Mutating a minibinder against a DUF503 protein

The target is a DUF503 domain-containing protein from Bacillota.

Target sequence: MIIGICRIEIFLPNSQSLKEKRRVLKSLIQKLRQKFNISIAEIENQDKWQKTTLAIVCVSSSSRFVNKVIEQILNEIEKFNDGHVINYDIEII

Starting binder, our first template: PRRRSRSRSSDGFSFNNPKAVRIAIEVFLDLLQNGDKDSGYELALAVLAYLYTHNPELFLRILEDFDDQDEVFEALEKFLDKMEQ

Co-folded model of the target and the binder:
């Protein structure tokens, strides 16, 4: 079993309240869950209006597939109109 | 700006990564609080079980930092019991 763990920092330049950020994140998280078989949660910066840290956990028999899924997720976040990836960390176990 | 910085440890790829263990626990606890009906809950729990069985000393050491450690123990115990049926 290969495990991918990814921590992604995202800037939300158009968010002007916690309520707006949570609405934007709910939409993004729902889209990612529907497209990928992953566990995803906000783990840091819950109190920030324009910043969030998402964590993603995925599993596969193939490390190549795990890397592909993570790269696709990063691309989906960058396509998301309200989000910009600031930084990310990937660990494959 | 679409530039991103990337951090990766190729020499530290193992069950000995305390940052990865901590992140896995954080994901599980968030799903437990906000959406235990999600299919992601079972995936997160399976990952915790895997990390615990491969490096229990590190897992338990990291878990000590969490106030909700008893909930993690209970969930792991139930999960591991199911896998033995």
């Amino acid at each position: 079993m290969i495990i991918g763990i990814c921590r992604i920092e995202i800037f939300l330049p158009n968010s002007q309240s916690l309520k707006e950020k949570r609405r934007v994140l709910k939409s993004l998280i729902q889209k990612l869950r529907q497209k990928f078989n992953i566990s995803i949660a906000e783990i840091e910066n819950q109190d920030k209006w324009q910043k969030t840290t998402l964590a993603i956990v995925c599993v596969s028999s193939s490390s190549r597939f795990v890397n592909k899924v993570i790269e696709q997720i990063l691309n989906e976040i960058e396509k998301f109109n309200d989000g910009h990836v600031i930084n990310y960390d990937i660990e494959i176990i | 700006p679409r530039r991103r910085s990337r951090s990766r440890s190729s020499d530290g790829f193992s069950f000995n990564n305390p940052k990865a263990v901590r992140i896995a626990i954080e994901v599980f606890l968030d799903l437990l609080q906000n959406g235990d009906k999600d299919s992601g809950y079972e995936l997160a729990l399976a990952v915790l079980a895997y990390l615990y069985t491969h490096n229990p000393e590190l897992f338990l050491r990291i878990l000590e930092d969490f106030d909700d450690q008893d909930e993690v123990f209970e969930a792991l115990e139930k999960f591991l019991d199911k896998m033995e049926q």

All structures and effects on binding here are computed by a model, not measured.

1. We begin with glutamate in place of the binder's Gly40, in helix 2, whose backbone hydrogen-bonds to target Ser39. The mutation is predicted to impair binding. Glu40 keeps that bond and gains a salt bridge with target Arg33, but binder Ala44 loses its backbone bond to Ser39. Perhaps glycine lets the helix sit closer.

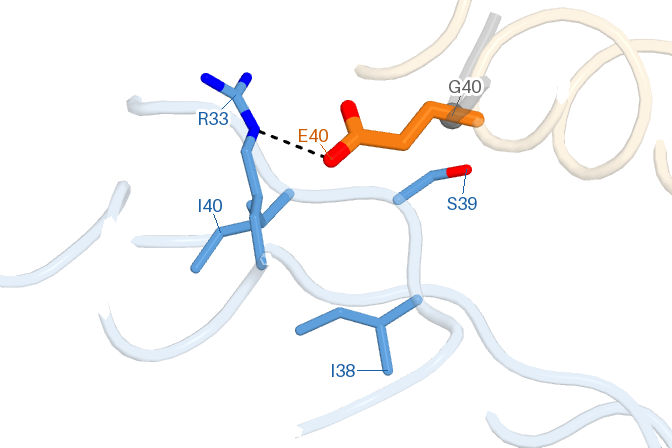
Glutamate in place of Gly40, old side chain gray and new orange, with target Arg33 and Ser39 in blue. Only one of the repeated predictions is pictured each time, with dashes for its possible hydrogen bonds; the text follows the consensus of the predictions, so the two can differ.

2. Next comes arginine in place of Ala20, in helix 1, which grazes target Ile5, Glu91 and Ile93. This ranks far lower, and the model cannot place the binder reliably. A long, charged side chain probably lacks room here.

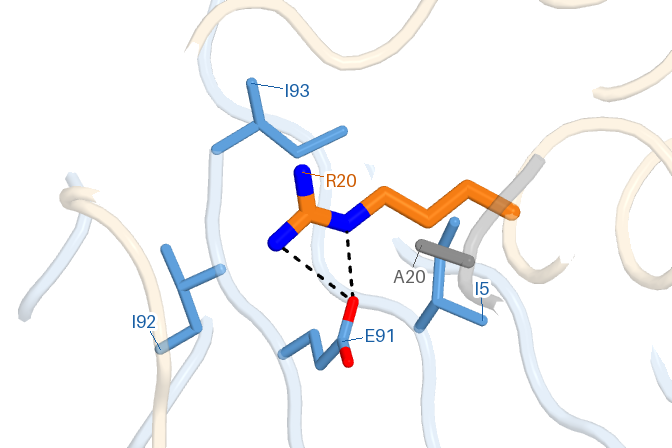
Arginine in place of Ala20, with target Ile5, Glu91 and Ile93.

3. Now consider asparagine in place of Leu43, which lies in helix 2 against target Ile38 and Val59. The ranking hardly moves. Asn43 still touches Val59 and hydrogen-bonds to the target's Ser39 and Val57 backbone, which may offset the lost hydrophobic contact. The template keeps leucine.

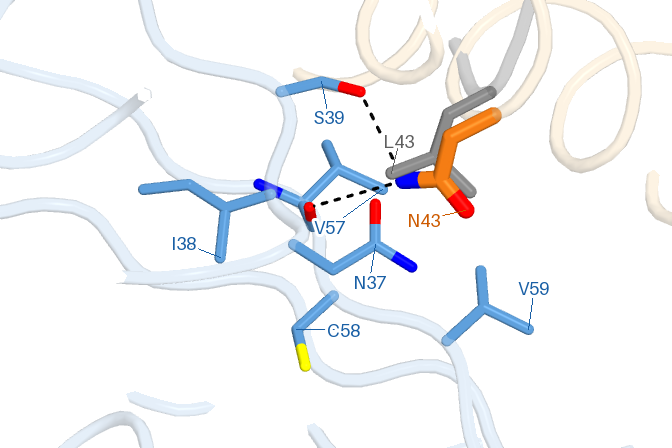
Asparagine in place of Leu43, with target Ser39, Val57 and Val59.

4. One turn along, we have isoleucine in place of Val47, which rests on target Ile3 and Val57. The calculation disfavors it. Ile47 keeps both partners and also reaches target Val59, so the contacts don't explain the result; the extra carbon may crowd a snug site.

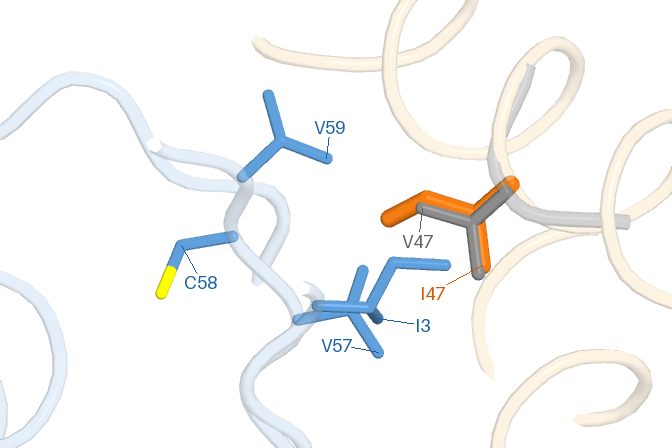
Isoleucine in place of Val47, with target Ile3, Val57 and Val59.

5. This round puts arginine in place of both Ala44 and Tyr50 in helix 2. Ala44's backbone bonds to target Ser39, while Tyr50 covers target Met1 and Ile3. The pair is expected to hurt badly, and no dependable complex emerges. Charge on this largely hydrophobic surface is a plausible cause, though either mutation could be responsible.

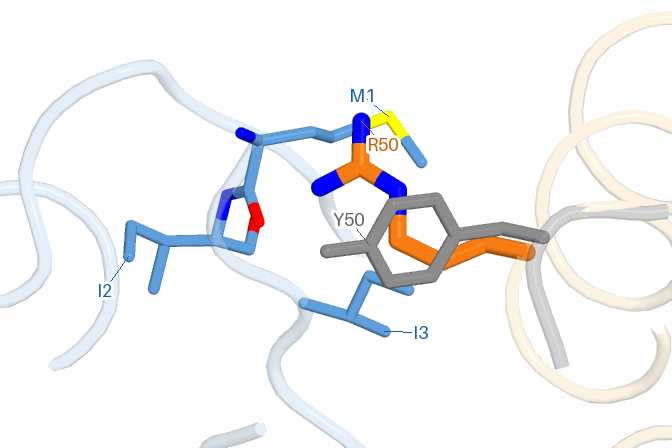
Arginine in place of Tyr50, overlaid on the template's pose, with target Met1 and Ile3.

6. Here we have tyrosine in place of Ile23 and phenylalanine in place of Tyr50. From helix 1, Ile23 meets target Ile5, Arg7 and Ile43; Tyr50 meets target Met1 and Ile3. The variant ranks lower. Both new residues keep the same partners, leaving it unclear whether the added ring or the missing hydroxyl matters.

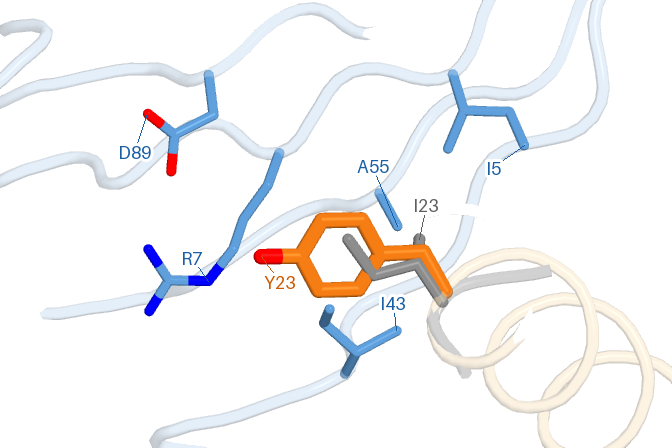
Tyrosine in place of Ile23, with target Ile5, Arg7 and Ile43.

7. In the binder's loops, we put methionine in place of Arg4, which brushes target Glu71 and Tyr88, and tyrosine in place of Asp38, which brushes target Arg33. Together they are predicted to impair binding. Neither newcomer holds a lasting contact. Each mutation removes a charge near an opposite one, so some electrostatic attraction may be lost.

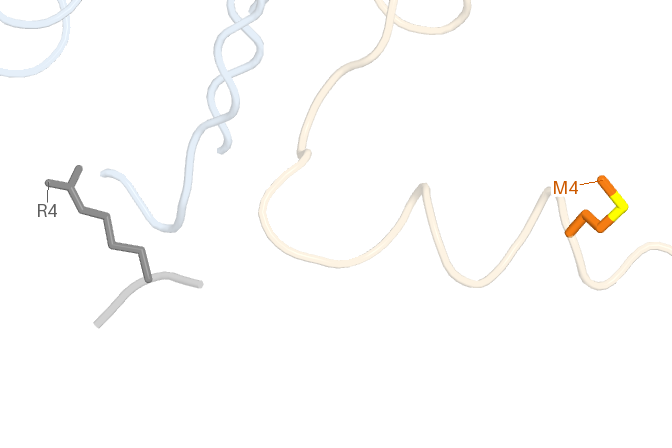
Methionine in place of Arg4, with the template overlaid on the new pose and no target residue nearby.

8. Helix 1 now takes arginine in place of Ala20 and isoleucine in place of Leu31. Ala20 lightly touches target Ile5, Glu91 and Ile93, and Leu31 skims target Arg33, Ser39 and Ile40. The calculation strongly disfavors the pair and leaves the binder's placement uncertain. Arg20 did that alone, so we learn little about Ile31.

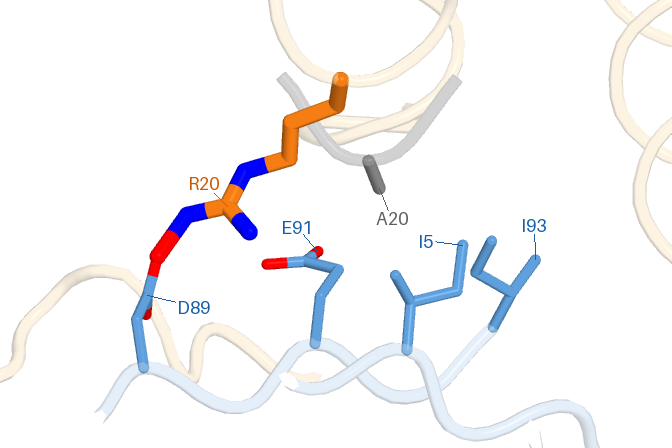
Arginine in place of Ala20, with target Ile5, Asp89, Glu91 and Ile93.

9. Next are valine in place of Ser14, a loop residue grazing target Glu91 and Ile93, and tyrosine in place of Val47, over target Ile3 and Val57. This ranks far lower, without a trustworthy pose. Since even isoleucine is disfavored at binder position 47, the bulky tyrosine is the likelier cause, though it isn't tested alone.

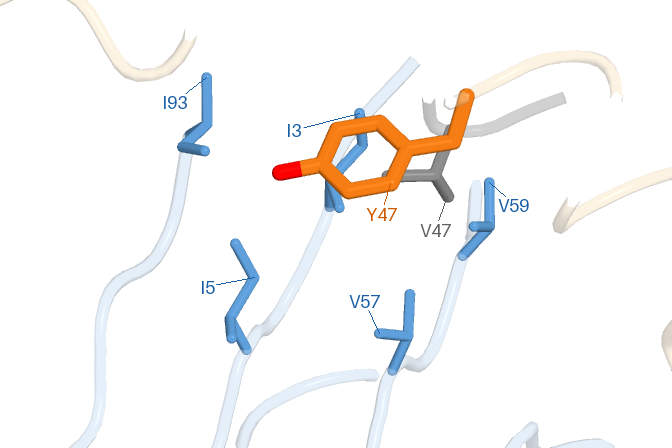
Tyrosine in place of Val47, with target Ile3, Ile5 and Val57.

10. Consider asparagine in place of Pro1, which has no settled target contact, with isoleucine in place of Leu43, over target Ile38 and Val59. The pair is predicted to improve binding and becomes the template. Asn1 stays free, while binder Ile43 lies against target Asn37 and Ile38. Its branching may fit that loop better, but the two effects aren't separated.

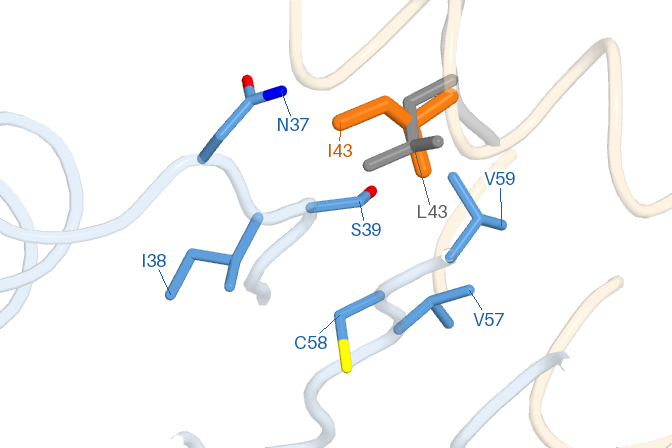
Isoleucine in place of Leu43, with target Asn37, Ile38 and Val59.

11. This round brings lysine in place of Arg2, methionine in place of Glu26 and alanine in place of Asp30. Arg2 has no regular partner; in helix 1, Glu26 touches target Ile43 and Asp30 touches target Ala41. The calculation favors the trio, and we carry it forward. Met26 meets target Ile43 and Glu44, Ala30 grazes target Ala41 and Glu42, and Lys2 brushes target Tyr88. Shedding two negative charges beside an acidic strand may help, though no single mutation can claim the gain.

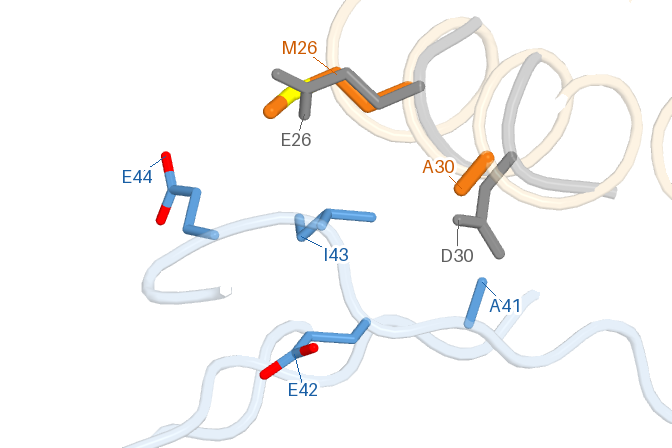
Methionine in place of Glu26 and alanine in place of Asp30, with target Ala41 through Glu44.

12. Now take phenylalanine in place of Arg8, isoleucine in place of Leu31 and lysine in place of Leu51. Loop residue Arg8 rests on target Ile92, Leu31 on target Ala41, and Leu51, in helix 2, skims target Ile3 and Ile93. The combination is expected to hurt greatly, and yields no reliable structure. Lysine near those isoleucines may be costly, but the other mutations could contribute.

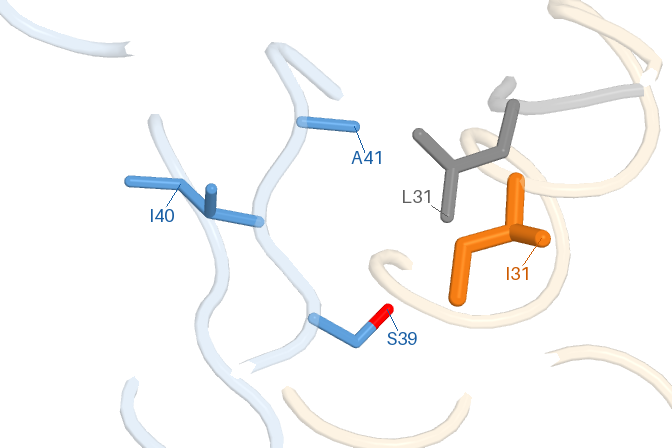
Isoleucine in place of Leu31, overlaid on the template's pose, with target Ser39, Ile40 and Ala41.

13. We turn to leucine in place of Ala30, which grazes target Ala41 and Glu42, and alanine in place of binder Ile43, which lies along target Asn37, Ile38 and Ser39. The variant ranks far lower. Leu30 reaches target Ala41 and Ile43, but Ala43 retains only a faint contact with target Ser39. Lost packing under helix 2 is a likely reason, although Leu30 may also crowd its site.

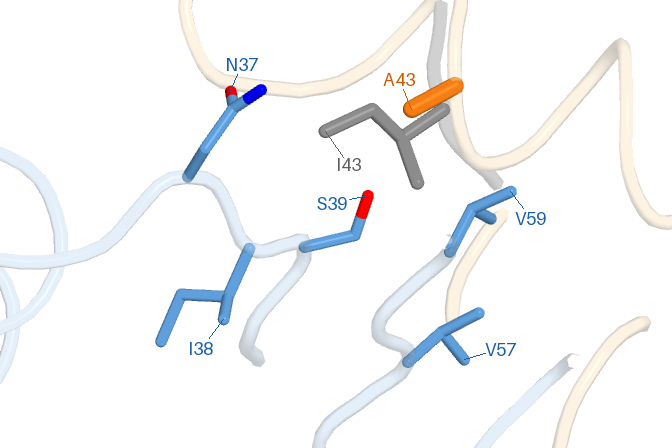
Alanine in place of binder Ile43, with target Asn37, Ile38 and Ser39.

14. Next is tyrosine in place of Leu31, which sits against target Ala41. This mutation is expected to help, and joins the template. Tyr31 leans on target Arg33 and Ser39 and hydrogen-bonds to Arg33 and the target's Ile40 backbone. Binder Ile43 trades target Ser39 for Val59, and binder Ala44 regains its backbone bond to Ser39. A ring tipped with a hydroxyl seems to suit this partly polar site.

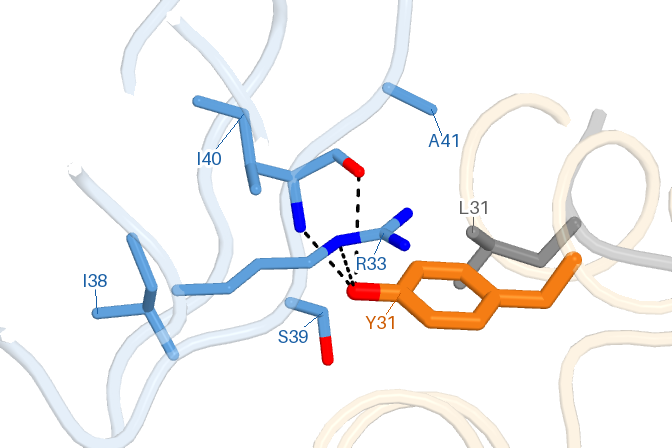
Tyrosine in place of Leu31, with target Arg33, Ser39 and Ile40.

15. Here come tyrosine in place of Ile23, arginine in place of Tyr31 and phenylalanine in place of Tyr50. Ile23 touches target Ile5, Arg7 and Ile43, Tyr31 has the contacts just described, and Tyr50 covers target Met1 and Ile3. The calculation disfavors the set. Tyr23 loses target Ile43, Phe50 keeps its partners, and Arg31 brings like charge beside target Arg33. Salt bridges rearrange, and binder Ala44 loses its backbone bond. Repulsion may contribute, but the other two mutations already ranked lower together in round 6.

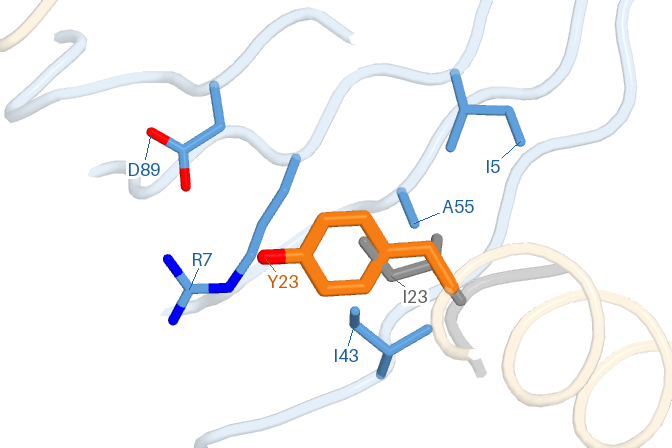
Tyrosine in place of Ile23, with target Ile5, Arg7 and Ile43.

16. Consider glutamate in place of Asn16, in a loop, and serine in place of Glu64, in helix 3; neither original residue consistently touches the target. Predicted binding is about the same, and the template stands. The replacements make no lasting contact either, which probably explains it.

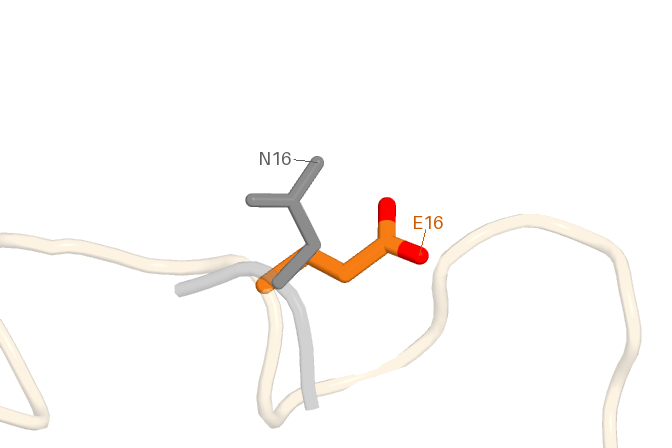
Glutamate in place of Asn16, with no target residue nearby.

17. Now we have isoleucine in place of Arg6, a loop residue brushing target Tyr88 and Ile90. It ranks about level and isn't kept. Ile6 grazes Ile90, binder Ser5 and Ser7 form backbone hydrogen bonds with that residue, and binder Lys2 forms a salt bridge with target Glu78. The contacts don't explain why no gain follows.

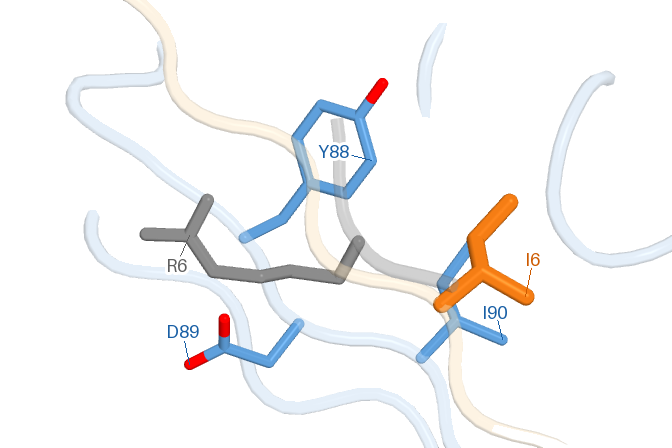
Isoleucine in place of Arg6, with target Tyr88, Asp89 and Ile90.

The best design is the template from round 14, carrying Asn1, Lys2, Met26, Ala30, Tyr31 and Ile43. It ranks far higher than the start, and its interface is confidently predicted.

Final sequence: NKRRSRSRSSDGFSFNNPKAVRIAIMVFLAYLQNGDKDSGYEIALAVLAYLYTHNPELFLRILEDFDDQDEVFEALEKFLDKMEQ

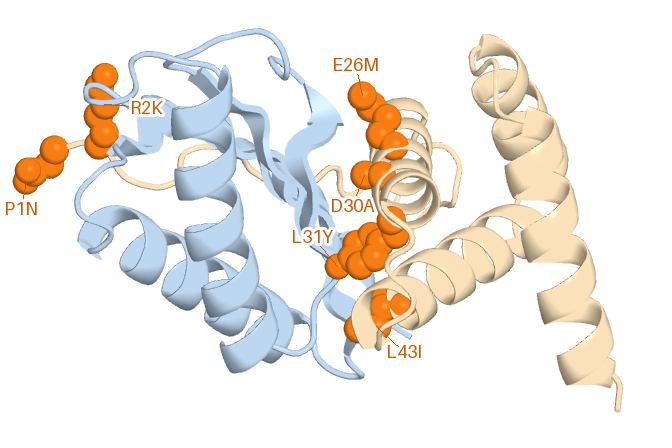
The final complex, target pale blue and binder pale orange, with mutated side chains as orange spheres.

So what does this target want? The predictions favor two helices laying hydrophobic side chains across its strands. In helix 1, Ile23 covers target Ile5, Arg7 and Ile43, while Val27 meets target Ser39, Ala55 and Val57. Uncharged Met26 and Ala30 are favored as part of a group. The clearest single gain is Tyr31, which both packs and hydrogen-bonds at target Arg33.

In helix 2, the predictions favor small Gly40 and Ala44 with their backbones bonded to target Ser39, probably isoleucine at 43, valine at 47, and Tyr50 over target Met1 and Ile3. Around this core, binder Arg4, Asn17, Lys19 and Asp36 make polar links to target Glu71, Glu91, Asp89 and Arg33, respectively.

The calculations argue against arginine at binder position 20, glutamate at 40 and extra bulk at 47. Less certainly, because these mutations came with others, they disfavor tyrosine at 23, alanine at 43, and positive charge at 31, 44, 50 or 51.